Our target is an MPN domain-containing protein from Pseudomonadota.

Here is its sequence: MNKSTRAAIERHALAEYPRECCGLVIREGRKEVYVPCRNTASTPSEHFRLAPEDFAAVEDLGQVLAVVHSHPDHPAAPSEADRVSCEASGLPWHILEVRKGDDEQVRPGDLVSFTPEGYQAH

And here is the minibinder we start from: RRRSRRERLRAYVIPDVGPRSTTVIIYIYLFPLGRPIAEIVLTAKGERERREMLAKIREIREWVAAQ

A model of the two together, with the target as the first chain:
Amino acid sequence: MNKSTRAAIERHALAEYPRECCGLVIREGRKEVYVPCRNTASTPSEHFRLAPEDFAAVEDLGQVLAVVHSHPDHPAAPSEADRVSCEASGLPWHILEVRKGDDEQVRPGDLVSFTPEGYQAH
Amino acid sequence: RRRSRRERLRAYVIPDVGPRSTTVIIYIYLFPLGRPIAEIVLTAKGERERREMLAKIREIREWVAAQ
């Protein structure tokens, strides 16, 4: 993951806090790009549901490389549900922690990457 | 039935991740339509159901690819 992709993920996660953000990393030509998507979950602070229309539109732009979502105020480690959904998607996933500190500022934290076959912390 | 390049089914597996259960929603599109023609919801709460869910997802994807 390049620095501009990570920065875009961080900006989206901060903008959506305390909602979970979600989106897709794609290869558009030779470039890796993060595309923000809508979280249509009914309880978006604890849950994400990537809008299927956004997924479809993104596939017209490039090859999907990864699914991204954020964990507001809890660790980036994948839950069992995250791991099952990653396996079902057949795609790598990234989770970014975003956390509100004691000074009331919201900051990005750890980013964890994993695949349908395994788990890998960063 | 012979499919042209313009009449393709696509399956999108969308996570619906919550704290107590895993739900996966499969949207089937007839491309280039802008909305799905089918929605399949699968839920698993334990390891056995999770394995069954993943097997069903593979079956659905294979069926879509063969159309």

Every structure we discuss, and every gain, loss or tie in binding, is computed rather than measured.

## Variant 1

We first assess R10E/I25V/R61V, which is predicted to bind less strongly than the parent sequence, our best design so far. On the binder, these edits reverse a charge in the first strand, shorten a hydrophobic side chain in the second, and remove an arginine from the helix. Neither sequence can be placed reliably on the target, so contacts cannot explain the drop. We keep the starting design.

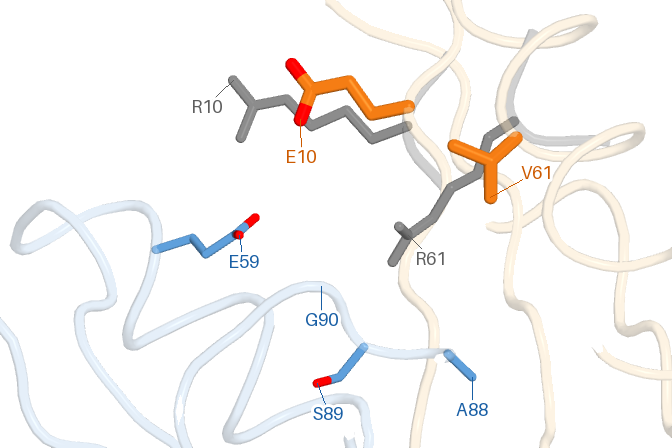
Binder edits R10E/R61V with target E59, A88, S89 and G90, showing old side chains in gray, new ones in orange and target residues in blue. In every panel, a dashed line is a polar contact in that particular model; the description keeps to bonds found in a majority of the models.

## Variant 2

With V17I/T22M/L54R in place, predicted binding falls. Two binder loop residues grow, and a leucine in the helix gives way to a charged arginine. We have no dependable pose before or after, so the cause stays open and the edits are dropped.

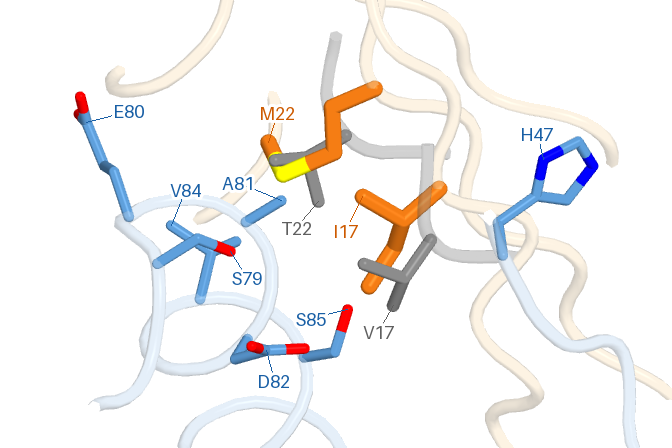
Binder edits V17I/T22M with target H47, E80, A81, D82 and V84.

## Variant 3

Carrying Y12F/P19R, the binder is expected to be about as strong as the parent sequence. Its first strand loses a hydroxyl, and a rigid loop proline becomes a flexible, positive arginine. Its position on the target remains uncertain, and we keep neither edit.

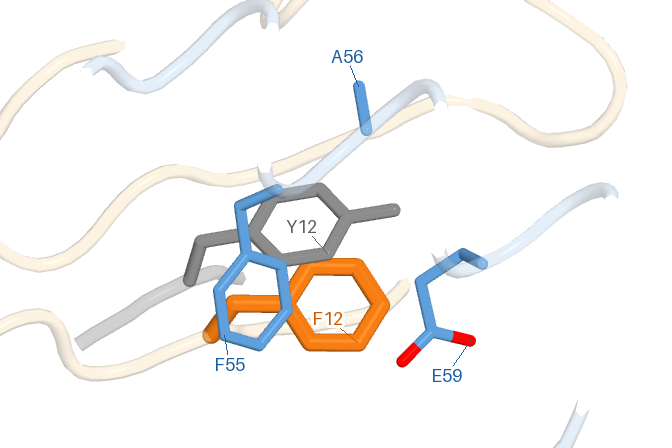
Binder edit Y12F with target F55, A56 and E59.

## Variant 4

Taken as a set, Y27M/F31N/M53R appears to disfavor modelled binding. The binder's second strand gives up two aromatic rings, while its helix gains a charge. Losing hydrophobic surface could matter, but without a settled pose that is only a guess. The parent sequence stays.

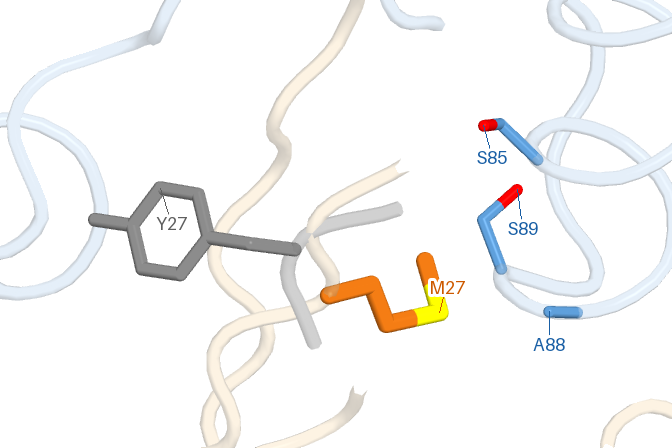
Binder edit Y27M with target S85, A88 and S89, the old binder laid onto the new pose.

## Variant 5

We check V13S/Y29R in silico, and it looks like a wash. Both edits make the binder's strands more polar. There is still no trustworthy placement from which to read contacts, and we leave the pair behind.

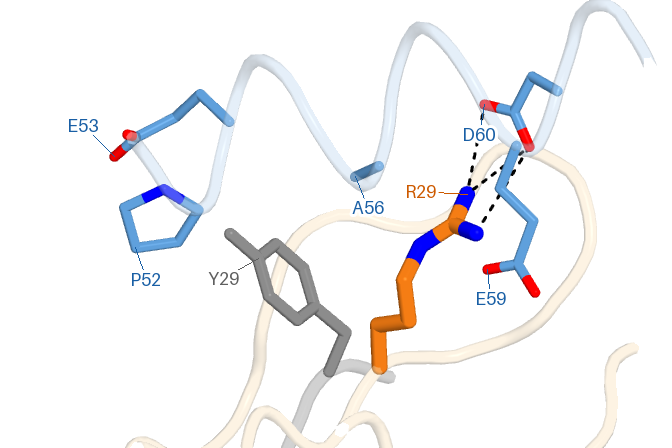
Binder edit Y29R with target P52, E53, A56, E59 and D60.

## Variant 6

The E39L/R61N change seems to hurt predicted binding. It removes a negative charge from the binder's third strand and a positive one from its helix. With the complex unresolved in both cases, we cannot say which matters. Both edits are discarded.

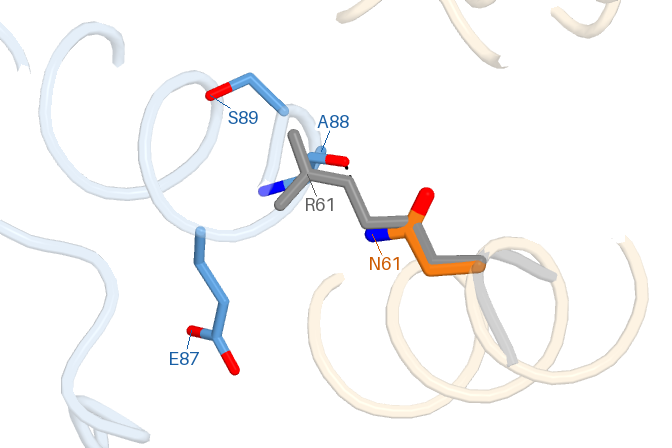
Binder edit R61N with target E87, A88 and S89, the old binder laid onto the new pose.

## Variant 7

Next we assess I14V/V17N/L54M, which is computed to bind about as strongly as the parent sequence. A binder strand residue shrinks, a loop residue turns polar, and a helix residue stays hydrophobic but becomes more flexible. No clear binding mode emerges, so we continue from the starting design.

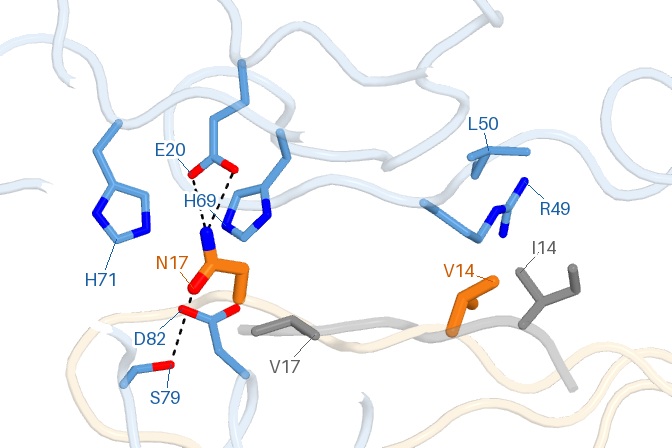
Binder edits I14V/V17N with target R49, L50, H69, H71 and D82.

## Variant 8

With R51A/L54F in place, predicted binding rises. Where we had no reliable pose, we now have a defined interface. On the binder's helix, F54 lies against target V84, E87, A88 and Y119, and A51 also meets target Y119.

A broad aromatic ring plausibly covers the small hydrophobic side chains of target V84 and A88 better than leucine, methionine or arginine would. But the edits arrive together, so neither gets sole credit. Both enter the parent sequence.

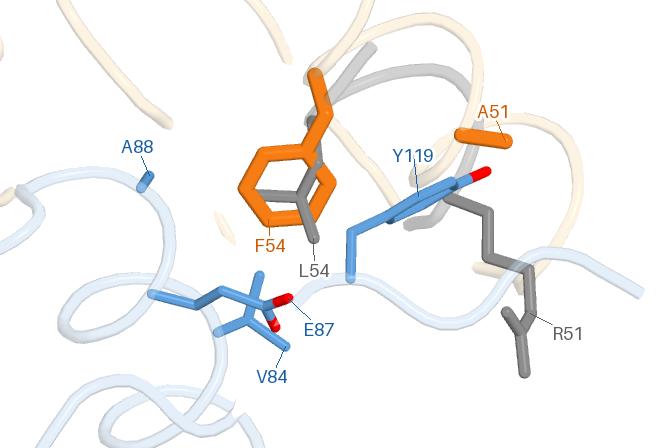
Binder edits R51A/L54F with target V84, E87, A88 and Y119.

## Variant 9

Carrying Y12F/D16E/P19R, the binder is predicted to be weaker than the new parent sequence. Before the edits, binder Y12 rests on target F55, A56 and E59 and hydrogen-bonds to that glutamate. In the binder's loop, D16 grazes target F48 and R49, and P19 leans on target H47.

Afterwards, the pose becomes uncertain. Phenylalanine cannot make the tyrosine's hydrogen bond, but we cannot separate that loss from the loop edits. The variant is set aside.

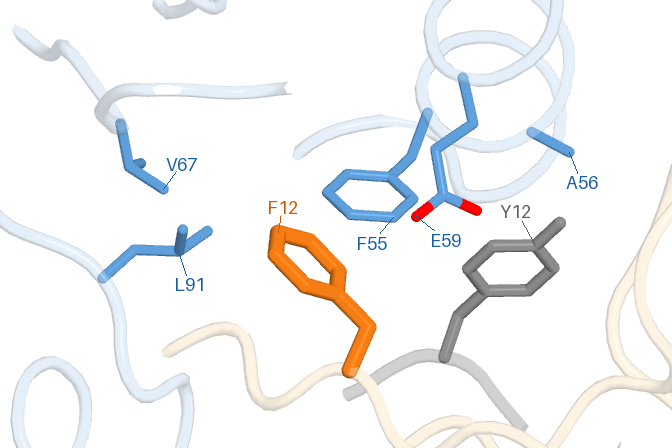
Binder edit Y12F with target F55, A56, E59, V67 and L91.

## Variant 10

Taken together, Y12F/P19R/P36E appears to disfavor computed binding. Again the binder gives up the hydroxyl that bonds to target E59 and the proline against target H47. Binder P36, in the third strand, only brushes target E53, and a glutamate there might be repelled by it. The variant has no dependable pose in which to check that idea, and we keep the parent sequence.

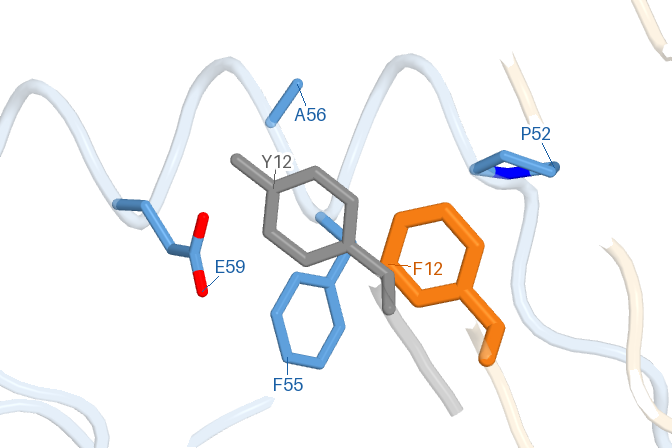
Binder edit Y12F with target P52, F55, A56 and E59.

## Variant 11

Checked in silico, D16E/P19R/P32R looks like a large upgrade. Binder D16 hardly reaches the target, whereas E16, one methylene longer, lies along target R49 and forms a salt bridge with it. Binder R19 trades the proline's contact with target H47 for packing against target H74 and a backbone-to-backbone hydrogen bond with target E46. Binder I26 also gains contact with target A88. Position 32, in the binder's second strand, makes no lasting contact either way.

It is tempting to credit the loop alone. Remember, though, that D16E/P19R fares worse when Y12F accompanies it instead of P32R, so the retained tyrosine or an indirect effect of replacing P32 may matter. All three edits go forward.

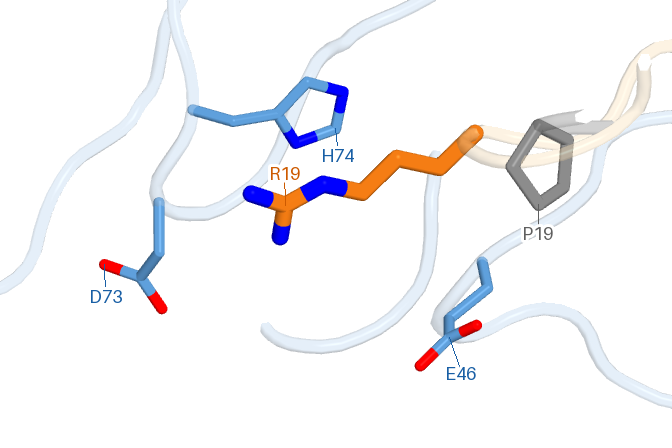
Binder edit P19R with target E46, D73 and H74, the old binder laid onto the new pose.

## Variant 12

The Y12L/I26M/R50L change seems to hurt modelled binding. Binder L12 still touches target F55 and A56, but loses the tyrosine's packing and hydrogen bond with target E59. On the binder's helix, L50 keeps the contact with target V84 but loses the arginine's salt bridge to target E80. Binder M26 reaches target S85 as well as A88.

Elsewhere, binder G18 and V24 pick up target S79 and A81, while binder I14 and R61 let go of target R49 and S89. A reasonable inference is that leucine preserves the greasy contacts but cannot serve the acidic residues beside them. These edits are dropped.

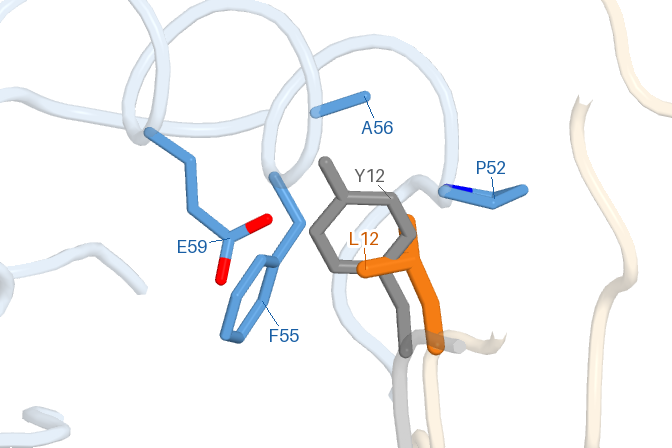
Binder edit Y12L with target P52, F55, A56 and E59.

## Variant 13

Assessed for target binding, Y12F/F31Y/A51R is predicted to roughly match the parent sequence. Binder F12 stays against target F55, A56 and E59, without the hydrogen bond. Binder F31 covers target P52, E53 and A56, but Y31 retains only A56. Binder position 51 has no stable contact as alanine or arginine.

Meanwhile, binder R6 and R10 engage target D60 and binder V13 meets target S89, perhaps offsetting what target R49 loses: packing from binder I14 and the salt bridge from binder E16. So the Y12 hydroxyl looks dispensable in this setting. The parent sequence is unchanged.

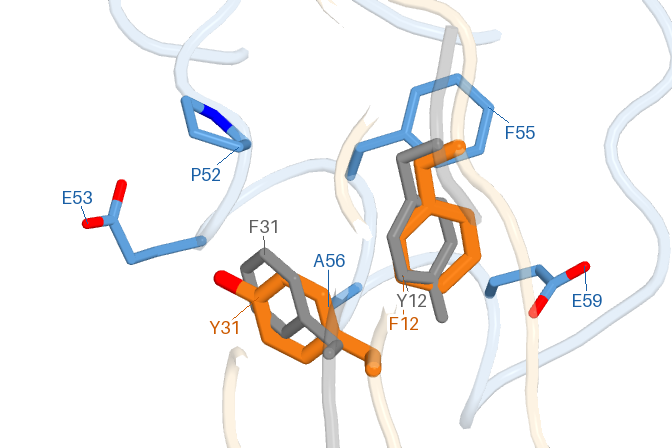
Binder edits Y12F/F31Y with target P52, E53, F55, A56 and E59.

## Variant 14

With R19Q/E39D in place, computed binding stays about level. Binder Q19 leaves target H74 to touch and hydrogen-bond with target E20, while its backbone bond to target E46 survives. That bond needs no arginine side chain, which may explain the tolerance. Binder position 39 has no steady partner before or after, and binder F54 regains target Y119. We adopt neither edit.

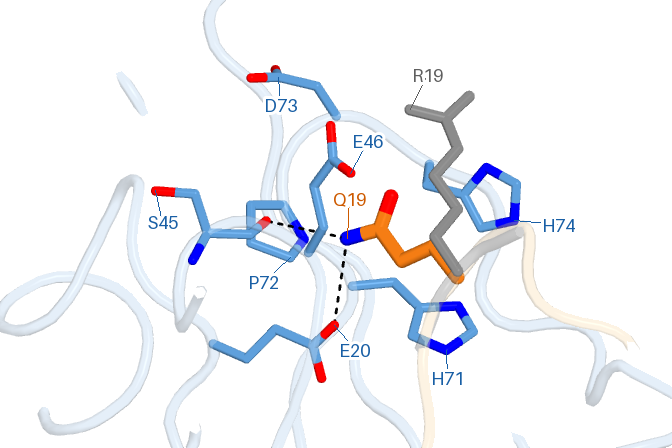
Binder edit R19Q with target E20, E46, H71, D73 and H74.

## Variant 15

Carrying I14L/G18Q, the binder is expected to be weaker than the parent sequence. Binder I14 spans target R49, L50, P52 and F55, but leucine, branching farther from the backbone, keeps only P52 and F55. Binder G18 skims target E46 and H47, whereas Q18 settles against H47. The salt bridge from binder E16 to target R49 also disappears.

Variant 13 tolerates the same losses at target R49, so the missing contact with target L50, or the loss of a flexible loop glycine, may be the better explanation. We stay with the parent sequence.

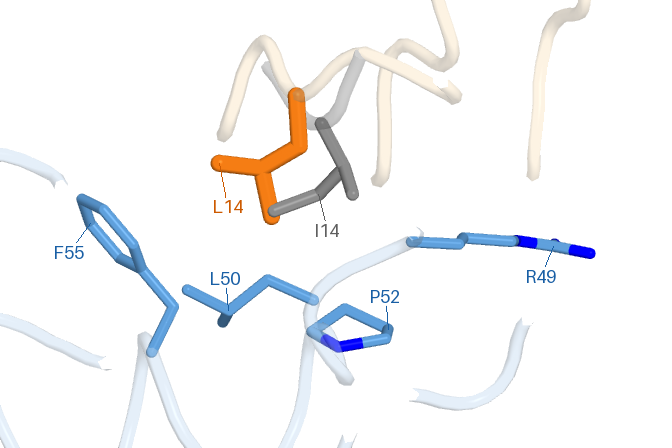
Binder edit I14L with target R49, L50, P52 and F55.

## Variant 16

As a group, R19K/F31A/R50E appears to disfavor predicted binding severely. In the parent sequence, binder R19 engages target E46 and H74, binder F31 covers target P52, E53 and A56, and binder R50 pairs with target E80 while touching target V84. The variant can no longer be placed with confidence.

Lysine preserves the loop's charge, but alanine removes an aromatic ring, and glutamate puts a negative charge where target E80 had a positive partner. Those last two are the likelier causes, though neither is tested alone. None is kept.

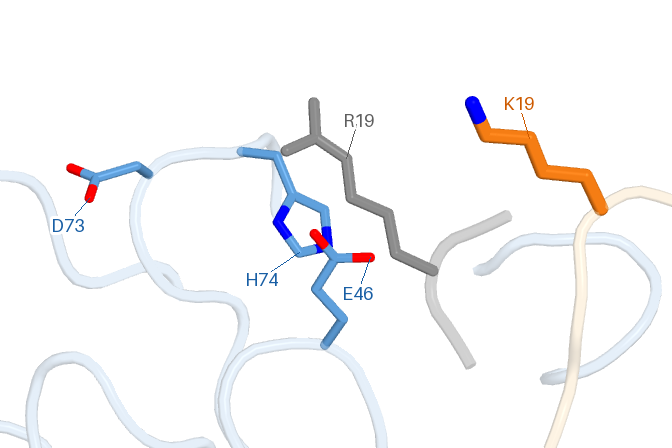
Binder edit R19K with target E46, D73 and H74, the variant laid onto the earlier design's pose.

## What this target wants

The best design is variant 11, which carries D16E/P19R/P32R/R51A/L54F and is predicted to bind far better than the start, with a well-defined interface.

Its sequence is: RRRSRRERLRAYVIPEVGRRSTTVIIYIYLFRLGRPIAEIVLTAKGERERAEMFAKIREIREWVAAQ

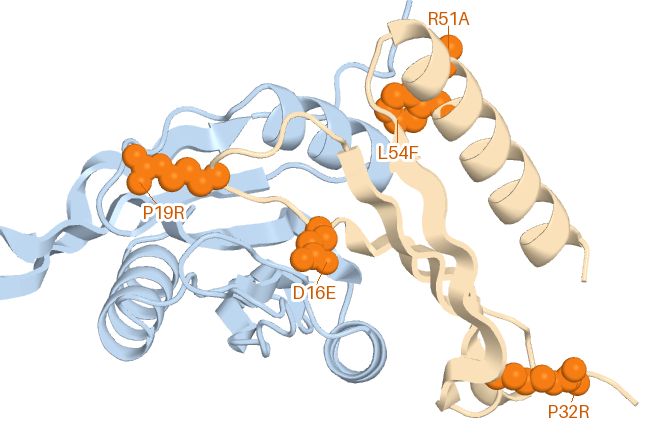
The whole final complex, with the target pale blue, the binder pale orange and side chains that differ from the start as orange spheres.

The predictions favor covering two hydrophobic patches. Around target P52, F55 and A56, the binder offers aromatic rings at 12, 29 and 31 and isoleucine at 14. Around target V84 and A88, it offers phenylalanine at 54, supported by V24 and I26. Binder P15 and V17 add nonpolar contact with target W93.

In the binder's loop, the backbones of 17 and 19 hydrogen-bond to those of target F48 and E46, and position 19 appears to accept arginine or glutamine. The predictions also favor complementary charges: binder E16 for target R49, and binder arginines at 5 and 10 for target E59, at 6 for target D60, and at 50 for target E80. Binder R61 bonds to the backbone of target A88 and S89.

Because every edit comes in company, the warnings are inferences. On the binder, the predictions favor not stripping the rings from 12 or 31, not reshaping I14 and G18 together, and not replacing R50 with a hydrophobic or, especially, an acidic side chain.